Mutating a nanobody against a MerR family transcriptional regulator

Target sequence: MQSNTDLYQLNSHLISFTQICDCCELPATTLAEMLDYGVIAPSAMTITEHEALYEAECIQKVRKAARLCRDLEVNIAGAALALDLLDEINTLRERLLIVE

Starting nanobody sequence: EVQLVESGGGLVQAGGSLRLSCAASGFTGDIRRAYWYRQAPGKEREWVAAIYVLGRTKYADSVKGRFTISRDNSKNTVYLQMNSLKPEDTAVYYCNVVIRPDGSSTVSYWGQGTQVTVSS

Computed backbone of the complex, before any changes:
């Protein structure tokens, strides 16, 4: 089971728009709309300076947005808002834990 | 033709403020999203701030609370208000603007960059 924890560090490299579409099984138009509403943000740019790259952790956010759309019948704008509010709630909860 | 002109950079003392502008022209319709990036000498270009459809904003932790991204759709202009500047904020700042002219694929444009230098 625990074969190589180091593989997760190797897989923390940046990934492309196309790789996200493939991993999440989403049309390019759906992911582009998620970008417009801020479901994920780019982390870096390629050497060409025209191709955005994303941290692999973005895949989980994209999948969560897709689940929200499917399960709650909200559009991508609504899913993006929900994710932002959930992130804010988590941040506030973490601040409370620091205060102890 | 689409043109993207950044302005507002310069030299400022630590604790000071600057307002960067990124004026876009040569297209019709609304900017779908916009970003500010910066690149310090010897470092990789890093994301600083984003503004999205409906005006939602996001910030890198290093600038949160000090920088504010905004937009004026009537002028097709994106702004970065930078307050409480630190020498670590010294960089070339780049504007990136994304448009979806026909609801199909997105088109992205970059400005030329504007130098911000914060002296101690």
């Amino acid at each position: 089971m625990q074969s190589n924890t180091d593989l997760y560090q190797l897989n923390s490299h940046l990934i492309s728009f196309t790789q996200i579409c493939d991993c999440c099984e989403l049309p390019a138009t759906t992911l582009a709309e998620m970008l417009d509403y801020g479901v994920i943000a780019p982390s870096a740019m390629t050497i060409t300076e025209h191709e955005a790259l994303y941290e692999a952790e973005c895949i989980q956010k994209v999948r969560k947005a897709a689940r929200l759309c499917r399960d709650l019948e909200v559009n991508i704008a609504g899913a993006a808002l929900a994710l932002d509010l959930l992130d804010e709630i988590n941040t506030l909860r973490e601040r409370l834990l620091i205060v102890e | 033709e689409v043109q993207l002109v950044e302005s507002g950079g310069g030299l400022v003392q630590a604790g000071g403020s600057l307002r960067l502008s990124c004026a876009a022209s040569g297209f019709t319709g609304d900017i779908r999203r916009a970003y500010w990036y910066r690149q310090a000498p010897g470092k990789e270009r890093e994301w600083v701030a984003a503004i999205y459809v409906l005006g939602r904003t996001k910030y890198a932790d290093s600038v949160k609370g000090r920088f504010t991204i905004s937009r004026d759709n009537s002028k097709n202009t994106v702004y970065l208000q930078m307050n409480s500047l630190k020498p670590e904020d010294t960089a070339v700042y780049y504007c990136n603007v994304v448009i979806r002219p026909d609801g199909s694929s997105t088109v992205s444009y970059w400005g030329q960059g504007t130098q911000v230098t914060v002296s101690s």

The target is a MerR family transcriptional regulator from Gammaproteobacteria. The site covers the end of a target helix at Leu35, Asp36 and Tyr37, the following loop from Gly38 to Pro42, and Leu81 and Asp84 on another helix. The nanobody meets it with its three CDR loops and part of its framework. Numbering runs sequentially along each chain and follows no antibody scheme.

Every structure and every verdict on binding here is computed, not measured. Each trial mutates the best design so far and is compared with it.

Trial 1 is V53L. In CDR2, Val53 rests against target Asp36 and Tyr37, with a backbone-to-backbone hydrogen bond to Asp36. The mutation is expected to help and is carried forward. Leu53 keeps those contacts, while nanobody Arg56 leaves target Leu81 and hydrogen-bonds to the backbone of target Tyr37. The longer leucine may fit the helix end more snugly.

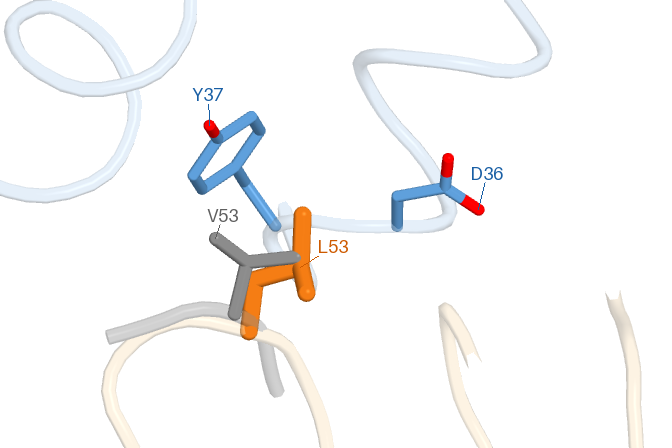
V53L beside target Asp36 and Tyr37, with the old side chain gray, the new one orange and target residues blue. Dashes in these pictures mark polar contacts in a single prediction; only those that persist from model to model count as bonds in the text.

Trial 2 is L53I/R100L/T106Y. Leu53 lies against target Asp36 and Tyr37; in CDR3, Arg100 forms a salt bridge with that aspartate and Thr106 grazes target Ala32. This variant is predicted to bind far more weakly and is dropped. It cannot be placed reliably on the target, so there are no contacts to explain the loss.

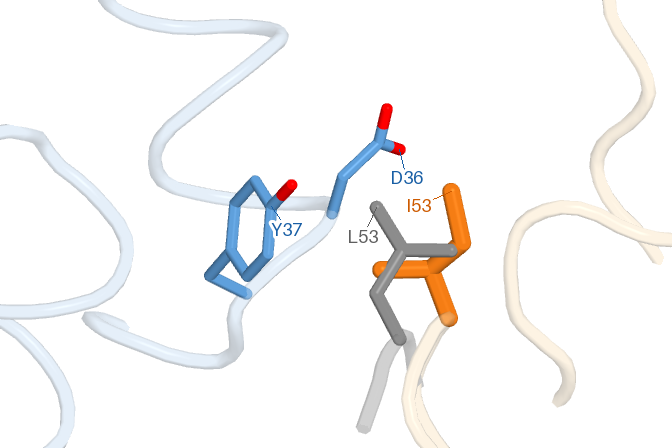
L53I beside target Asp36 and Tyr37.

Trial 3, L53V/R56V/R100F/S104H, changes Leu53 at the helix end, Arg56 and Arg100, which pair with target Asp84 and Asp36 respectively, and Ser104, which brushes target Thr29. The set is expected to hurt and is not kept. The nanobody shifts, Val56 hardly reaches target Asp84, and Phe100 finds no lasting partner. The lost salt bridges may contribute, as may the lost contact between position 53 and target Tyr37.

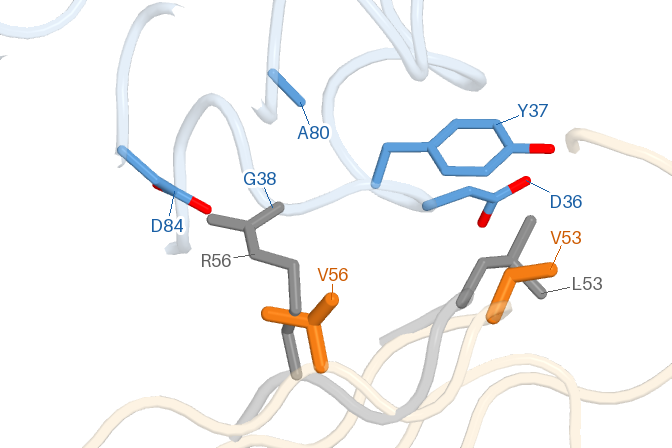
L53V and R56V with target Asp36, Tyr37 and Asp84.

Trial 4 is R32L/R33E/L53Y/L54P. In CDR1, Arg32 and Arg33 both form salt bridges with target Asp36, while Leu53 and Leu54 in CDR2 lean on target Tyr37. Much weaker binding is predicted, and the variant is discarded. No dependable complex emerges. Removing positive charges around an aspartate and adding a negative one is a plausible cause, though the CDR2 changes may also matter.

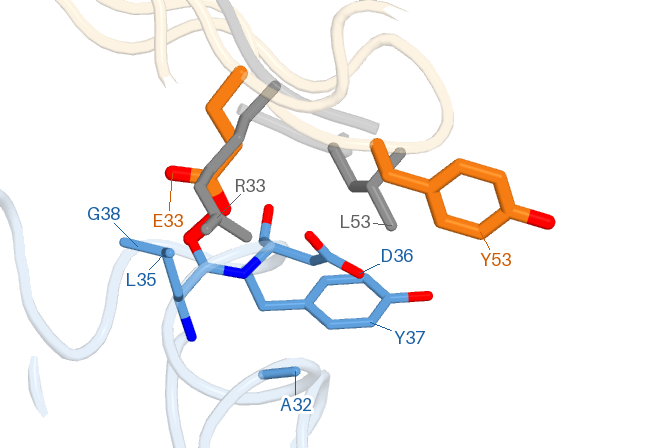
R33E and L53Y with target Ala32, Leu35, Asp36 and Tyr37.

Trial 5 is Y52F/L53I/R100L. Tyr52 spans target Leu35 through Gly38, Leu53 touches target Asp36 and Tyr37, and Arg100 pairs with that aspartate. Predicted binding is essentially unchanged, so the best design so far still carries V53L alone. Phe52 gives up only target Leu35, Ile53 keeps leucine's contacts, and Leu100 makes no steady contact. The Arg100 salt bridge therefore looks dispensable, unless another mutation offsets its loss.

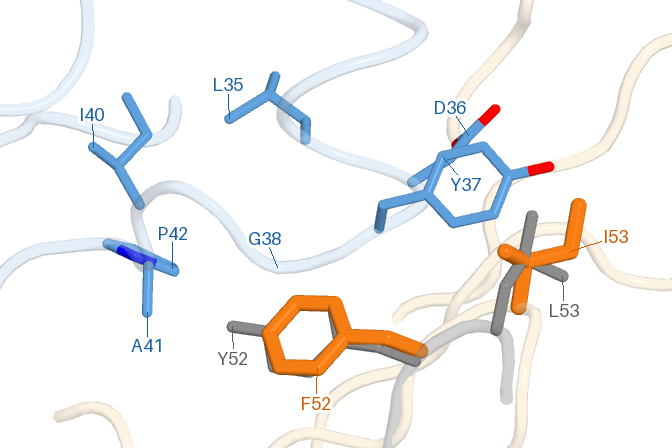
Y52F and L53I with target Leu35, Asp36, Tyr37 and Gly38.

Trial 6 is Y52F/P101D/T106Y. Tyr52 covers the helix end, Pro101 has no steady target contact, and Thr106 only skims target Ala32. The variant is predicted to bind more tightly, and all three mutations are kept. Tyr106 lies against target Ala32 and Asp36 and hydrogen-bonds to the latter, which loses its salt bridge to nanobody Arg100. Phe52 again lets go of target Leu35, and Asp101 has no partner. The tyrosine's longer reach is an attractive explanation, but it is not tested alone, and T106Y also appears in the unfavorable trial 2. Context evidently matters.

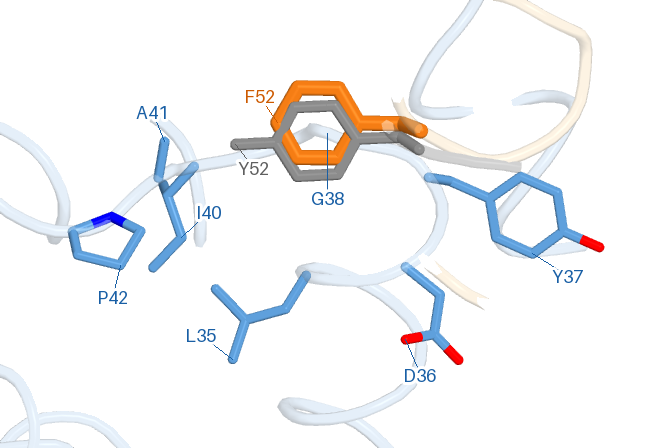
Y52F with target Leu35 through Gly38 and Ile40 through Pro42.

Trial 7 is R33H/Y35S/L53V/K58R. Arg33 and Leu53 engage target Asp36, Tyr35 touches target Pro42, and Lys58 hydrogen-bonds to the backbone of target Gly38, near the like-charged target Lys61. These mutations are expected to hurt badly and are left behind. The nanobody has no trustworthy placement. Histidine is shorter than arginine and usually neutral, and serine lacks tyrosine's ring, so both charge pairing and packing may suffer.

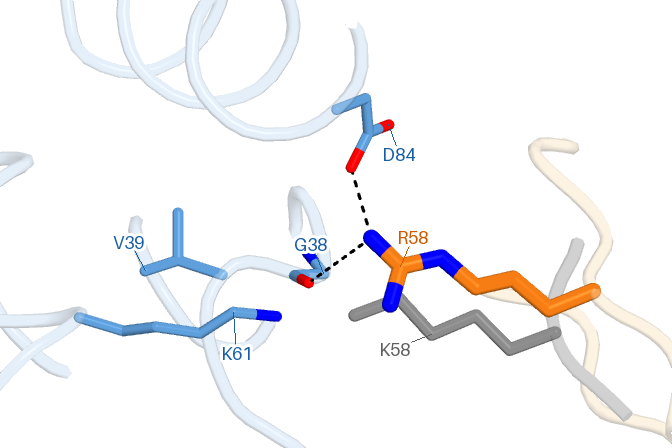
K58R with target Gly38, Val39, Lys61 and Asp84.

Trial 8, R32P/R33K/L53Y/R56K, replaces Arg32, Arg33 and Leu53 around target Asp36, along with Arg56, which now lies along target Ala80 and Leu81 and pairs with target Asp84. The prediction is far weaker binding, and nothing is kept. Lys33 preserves its salt bridge, but Pro32 disengages, Tyr53 lacks the backbone hydrogen bond, and Lys56 makes only glancing contacts. Keeping a positive charge does not guarantee keeping a salt bridge, perhaps because lysine has less reach than arginine.

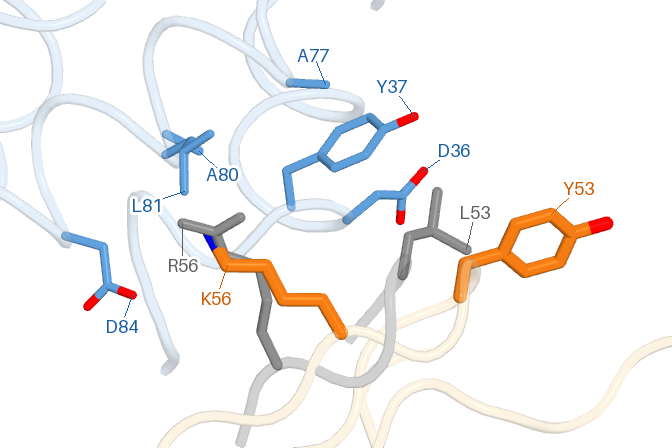
R56K and L53Y with target Asp36, Tyr37, Leu81 and Asp84.

Trial 9 is A34M/V98I/R100L/V107N. None of these nanobody residues, one in CDR1 and the rest in CDR3, steadily touches the target at this stage. Together the mutations are expected to help, and they join the best design so far. The new side chains make no steady target contact either, although nanobody Lys58 gains a hydrogen bond to the backbone of target Val39. An indirect effect on loop shape is possible, but the contacts do not reveal which mutation matters.

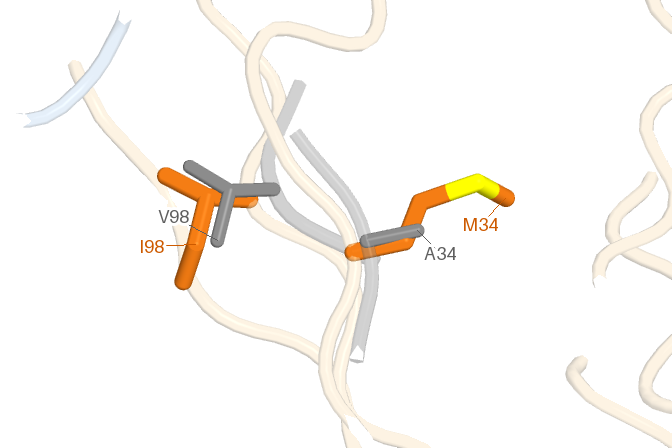
A34M and V98I, with no target residue near enough to draw.

Trial 10 is Y35F/F52W/L54Y/R56A. Tyr35 meets target Pro42, Phe52 covers target Asp36 through Gly38 and Ala41, Leu54 touches target Tyr37, and Arg56 pairs with target Asp84. This variant is predicted to bind much more weakly and is set aside. Its position on the target is uncertain. Alanine cannot form the salt bridge, and the larger rings may crowd the helix end.

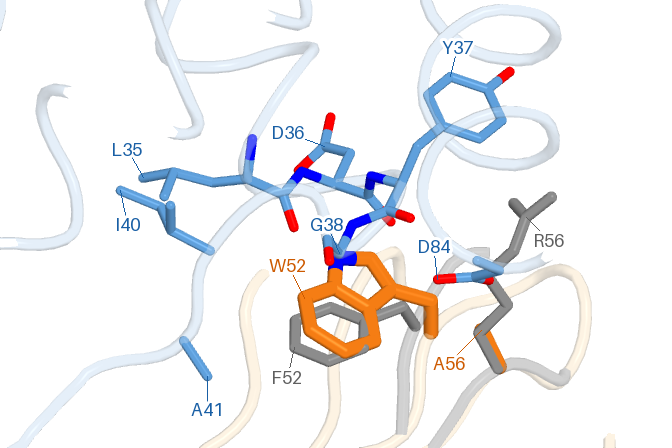
F52W and R56A, laid onto the earlier design's pose, with target Asp36, Tyr37, Gly38 and Asp84.

Trial 11 is R32F alone. Arg32 lies against target Asp36 and forms a salt bridge with it. The mutation is expected to hurt severely, so the arginine stays. No reliable binding arrangement is found, but here the loss traces to one position. The likely reason is that a bulky, uncharged ring cannot replace arginine as a partner for a carboxylate.

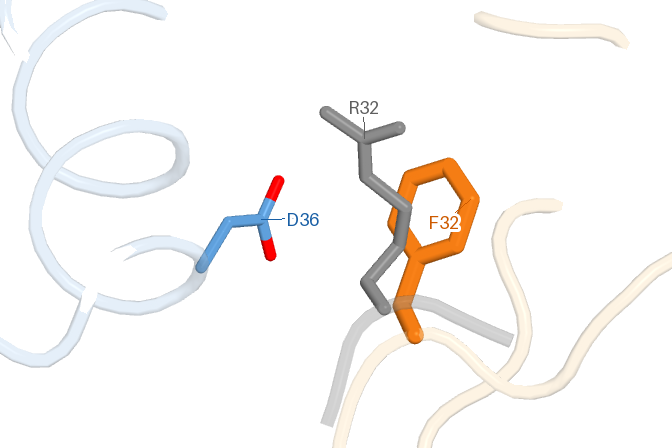
R32F beside target Asp36.

Trial 12 is L53H/L54A/R56V/Y106N. Both leucines touch target Tyr37, Arg56 reaches target Leu81 and Asp84, and Tyr106 covers target Ala32 and Asp36. Predicted binding is far weaker, and the set is dropped. Without a credible complex, one can only infer that removing so much nonpolar surface along with a salt bridge is costly.

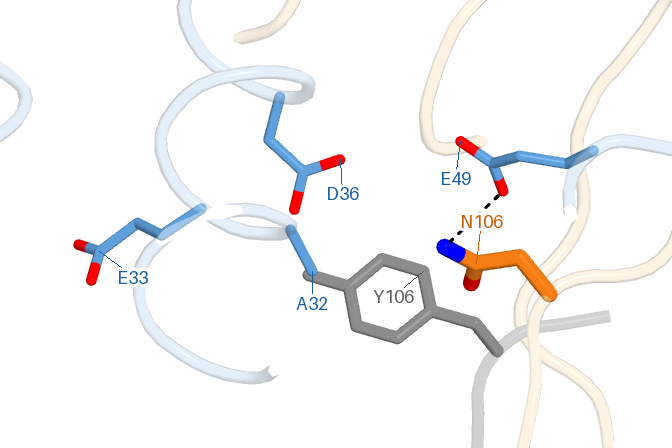
Y106N with target Ala32, Glu33, Asp36 and Glu49.

Trial 13 is R56Y alone, changing the arginine that touches target Leu81 and pairs with target Asp84. The nanobody is predicted to bind much more weakly, and Arg56 is retained. Tyr56 still touches the leucine but loses the salt bridge. Elsewhere, nanobody Trp47 loses target Ala41 and Pro42, and Lys58 loses its bond to target Val39. The charge pair seems to anchor this edge of the interface in a way that packing alone does not.

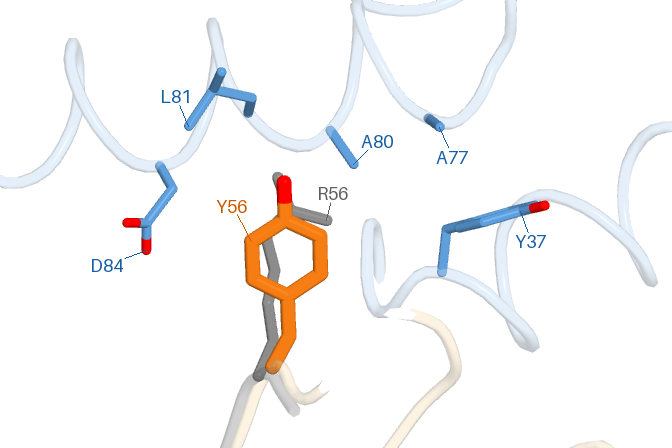
R56Y with target Tyr37, Ala80, Leu81 and Asp84.

Trial 14 is F52Y/L53V/I98V/Y106P. Phe52 and Leu53 sit on the helix end, Ile98 has no steady target contact, and Tyr106 engages target Ala32 and Asp36. The combination is expected to hurt greatly and is rejected. Tyr52 and Val53 still meet the helix end, but Pro106 has no partner, and nanobody Lys58 loses target Val39 and Ala41. Losing the ring and hydroxyl at position 106 probably matters, though the three reversions may share the blame.

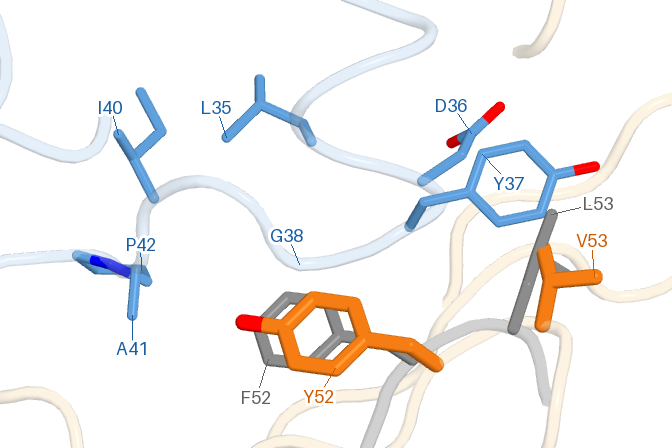
F52Y and L53V with target Leu35 through Gly38 and Ala41.

Trial 15 is D30E/L53V/G55D/S105I. Of the residues replaced, only Leu53 has steady contacts, with target Asp36 and Tyr37. Weaker binding is predicted, and the best design so far stands. Val53 keeps those contacts and the other new residues add none, while nanobody Arg56 slips off target Leu81. This fits the preference for leucine in trial 1, although replacing flexible Gly55 could also strain CDR2.

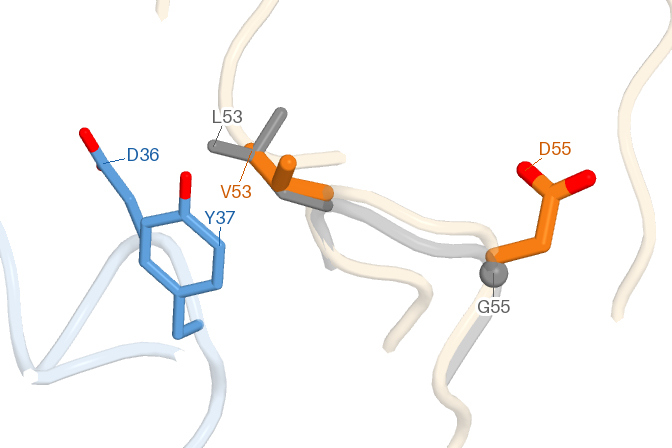
L53V and G55D with target Asp36 and Tyr37.

Trial 16 is R32F/R33Y/K58R/Y106V. Arg32, Arg33 and Tyr106 converge on target Asp36, and Lys58 hydrogen-bonds to the backbone of target Gly38 and Val39. The variant is predicted to bind far more weakly and is not kept. It has no convincing placement, as with R32F alone. Stripping the aspartate of its side-chain partners is the likely cause.

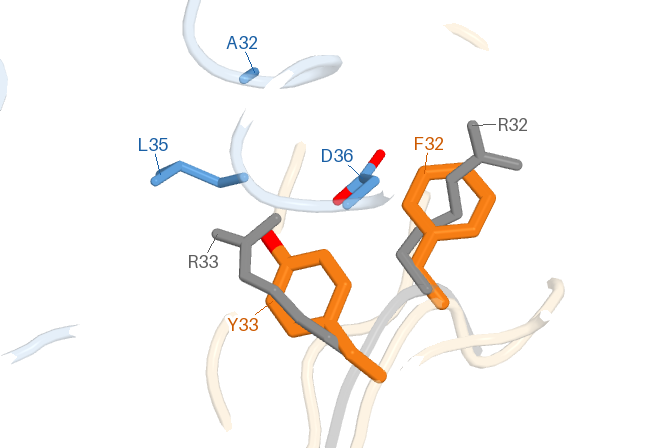
R33Y and R32F, laid onto the earlier design's pose, with target Ala32, Leu35 and Asp36.

Trial 17 is R33H/L53R/Y106M. All three old residues engage target Asp36: Arg33 by a salt bridge, Leu53 and Tyr106 by packing and hydrogen bonds. These mutations are expected to hurt considerably and are discarded. The nanobody shifts, with Arg53 pairing with the aspartate, His33 bonding to the backbone of target Leu35, and Met106 reaching target Phe17, Ala32, Leu35 and Ala52. The new contacts apparently fail to repay the losses, which include the Arg33 salt bridge, the backbone bond at position 53, and nanobody Trp47's contacts with target Ala41 and Pro42.

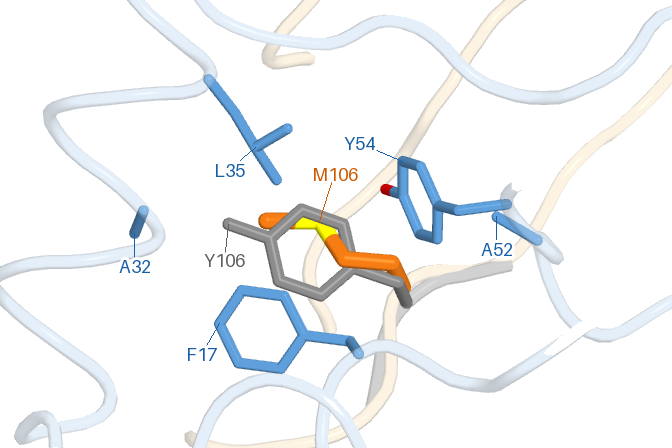
Y106M, with the old nanobody laid onto the new pose, near target Phe17, Ala32, Leu35 and Ala52.

The best design overall comes from trial 9 and carries A34M/Y52F/V53L/V98I/R100L/P101D/T106Y/V107N. It is predicted to bind far more tightly than the starting nanobody, with moderate confidence in the modelled interface.

Final sequence: EVQLVESGGGLVQAGGSLRLSCAASGFTGDIRRMYWYRQAPGKEREWVAAIFLLGRTKYADSVKGRFTISRDNSKNTVYLQMNSLKPEDTAVYYCNVIILDDGSSYNSYWGQGTQVTVSS

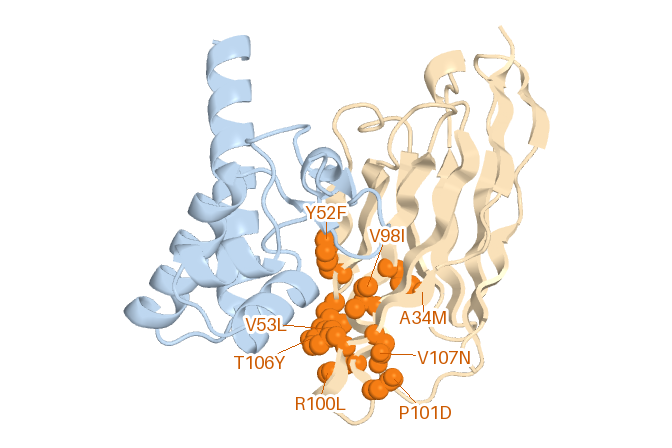
The final complex, with the target pale blue, the nanobody pale orange and side chains that differ from the start as orange spheres.

The predictions favor a binder that surrounds target Asp36, with salt bridges from Arg32 and Arg33, a backbone hydrogen bond from position 53, and a hydrogen bond from Tyr106. They also favor a second anchor, Arg56 paired with target Asp84. Single mutations support Arg32, Arg56 and leucine over valine at position 53; the evidence for the rest comes from combinations.

Between the anchors, the favored design lays nonpolar Phe52, Leu53 and Leu54 against target Tyr37, sets aromatic Tyr35 and Trp47 against target Pro42, and offers Lys58 to the target loop's backbone. Binder positions without steady contacts, such as 34, 98, 100, 101 and 107, leave room for change. The predictions argue against trading the anchoring arginines for neutral or acidic residues, and against replacing several core contacts with very different side chains at once, even when new contacts appear in return.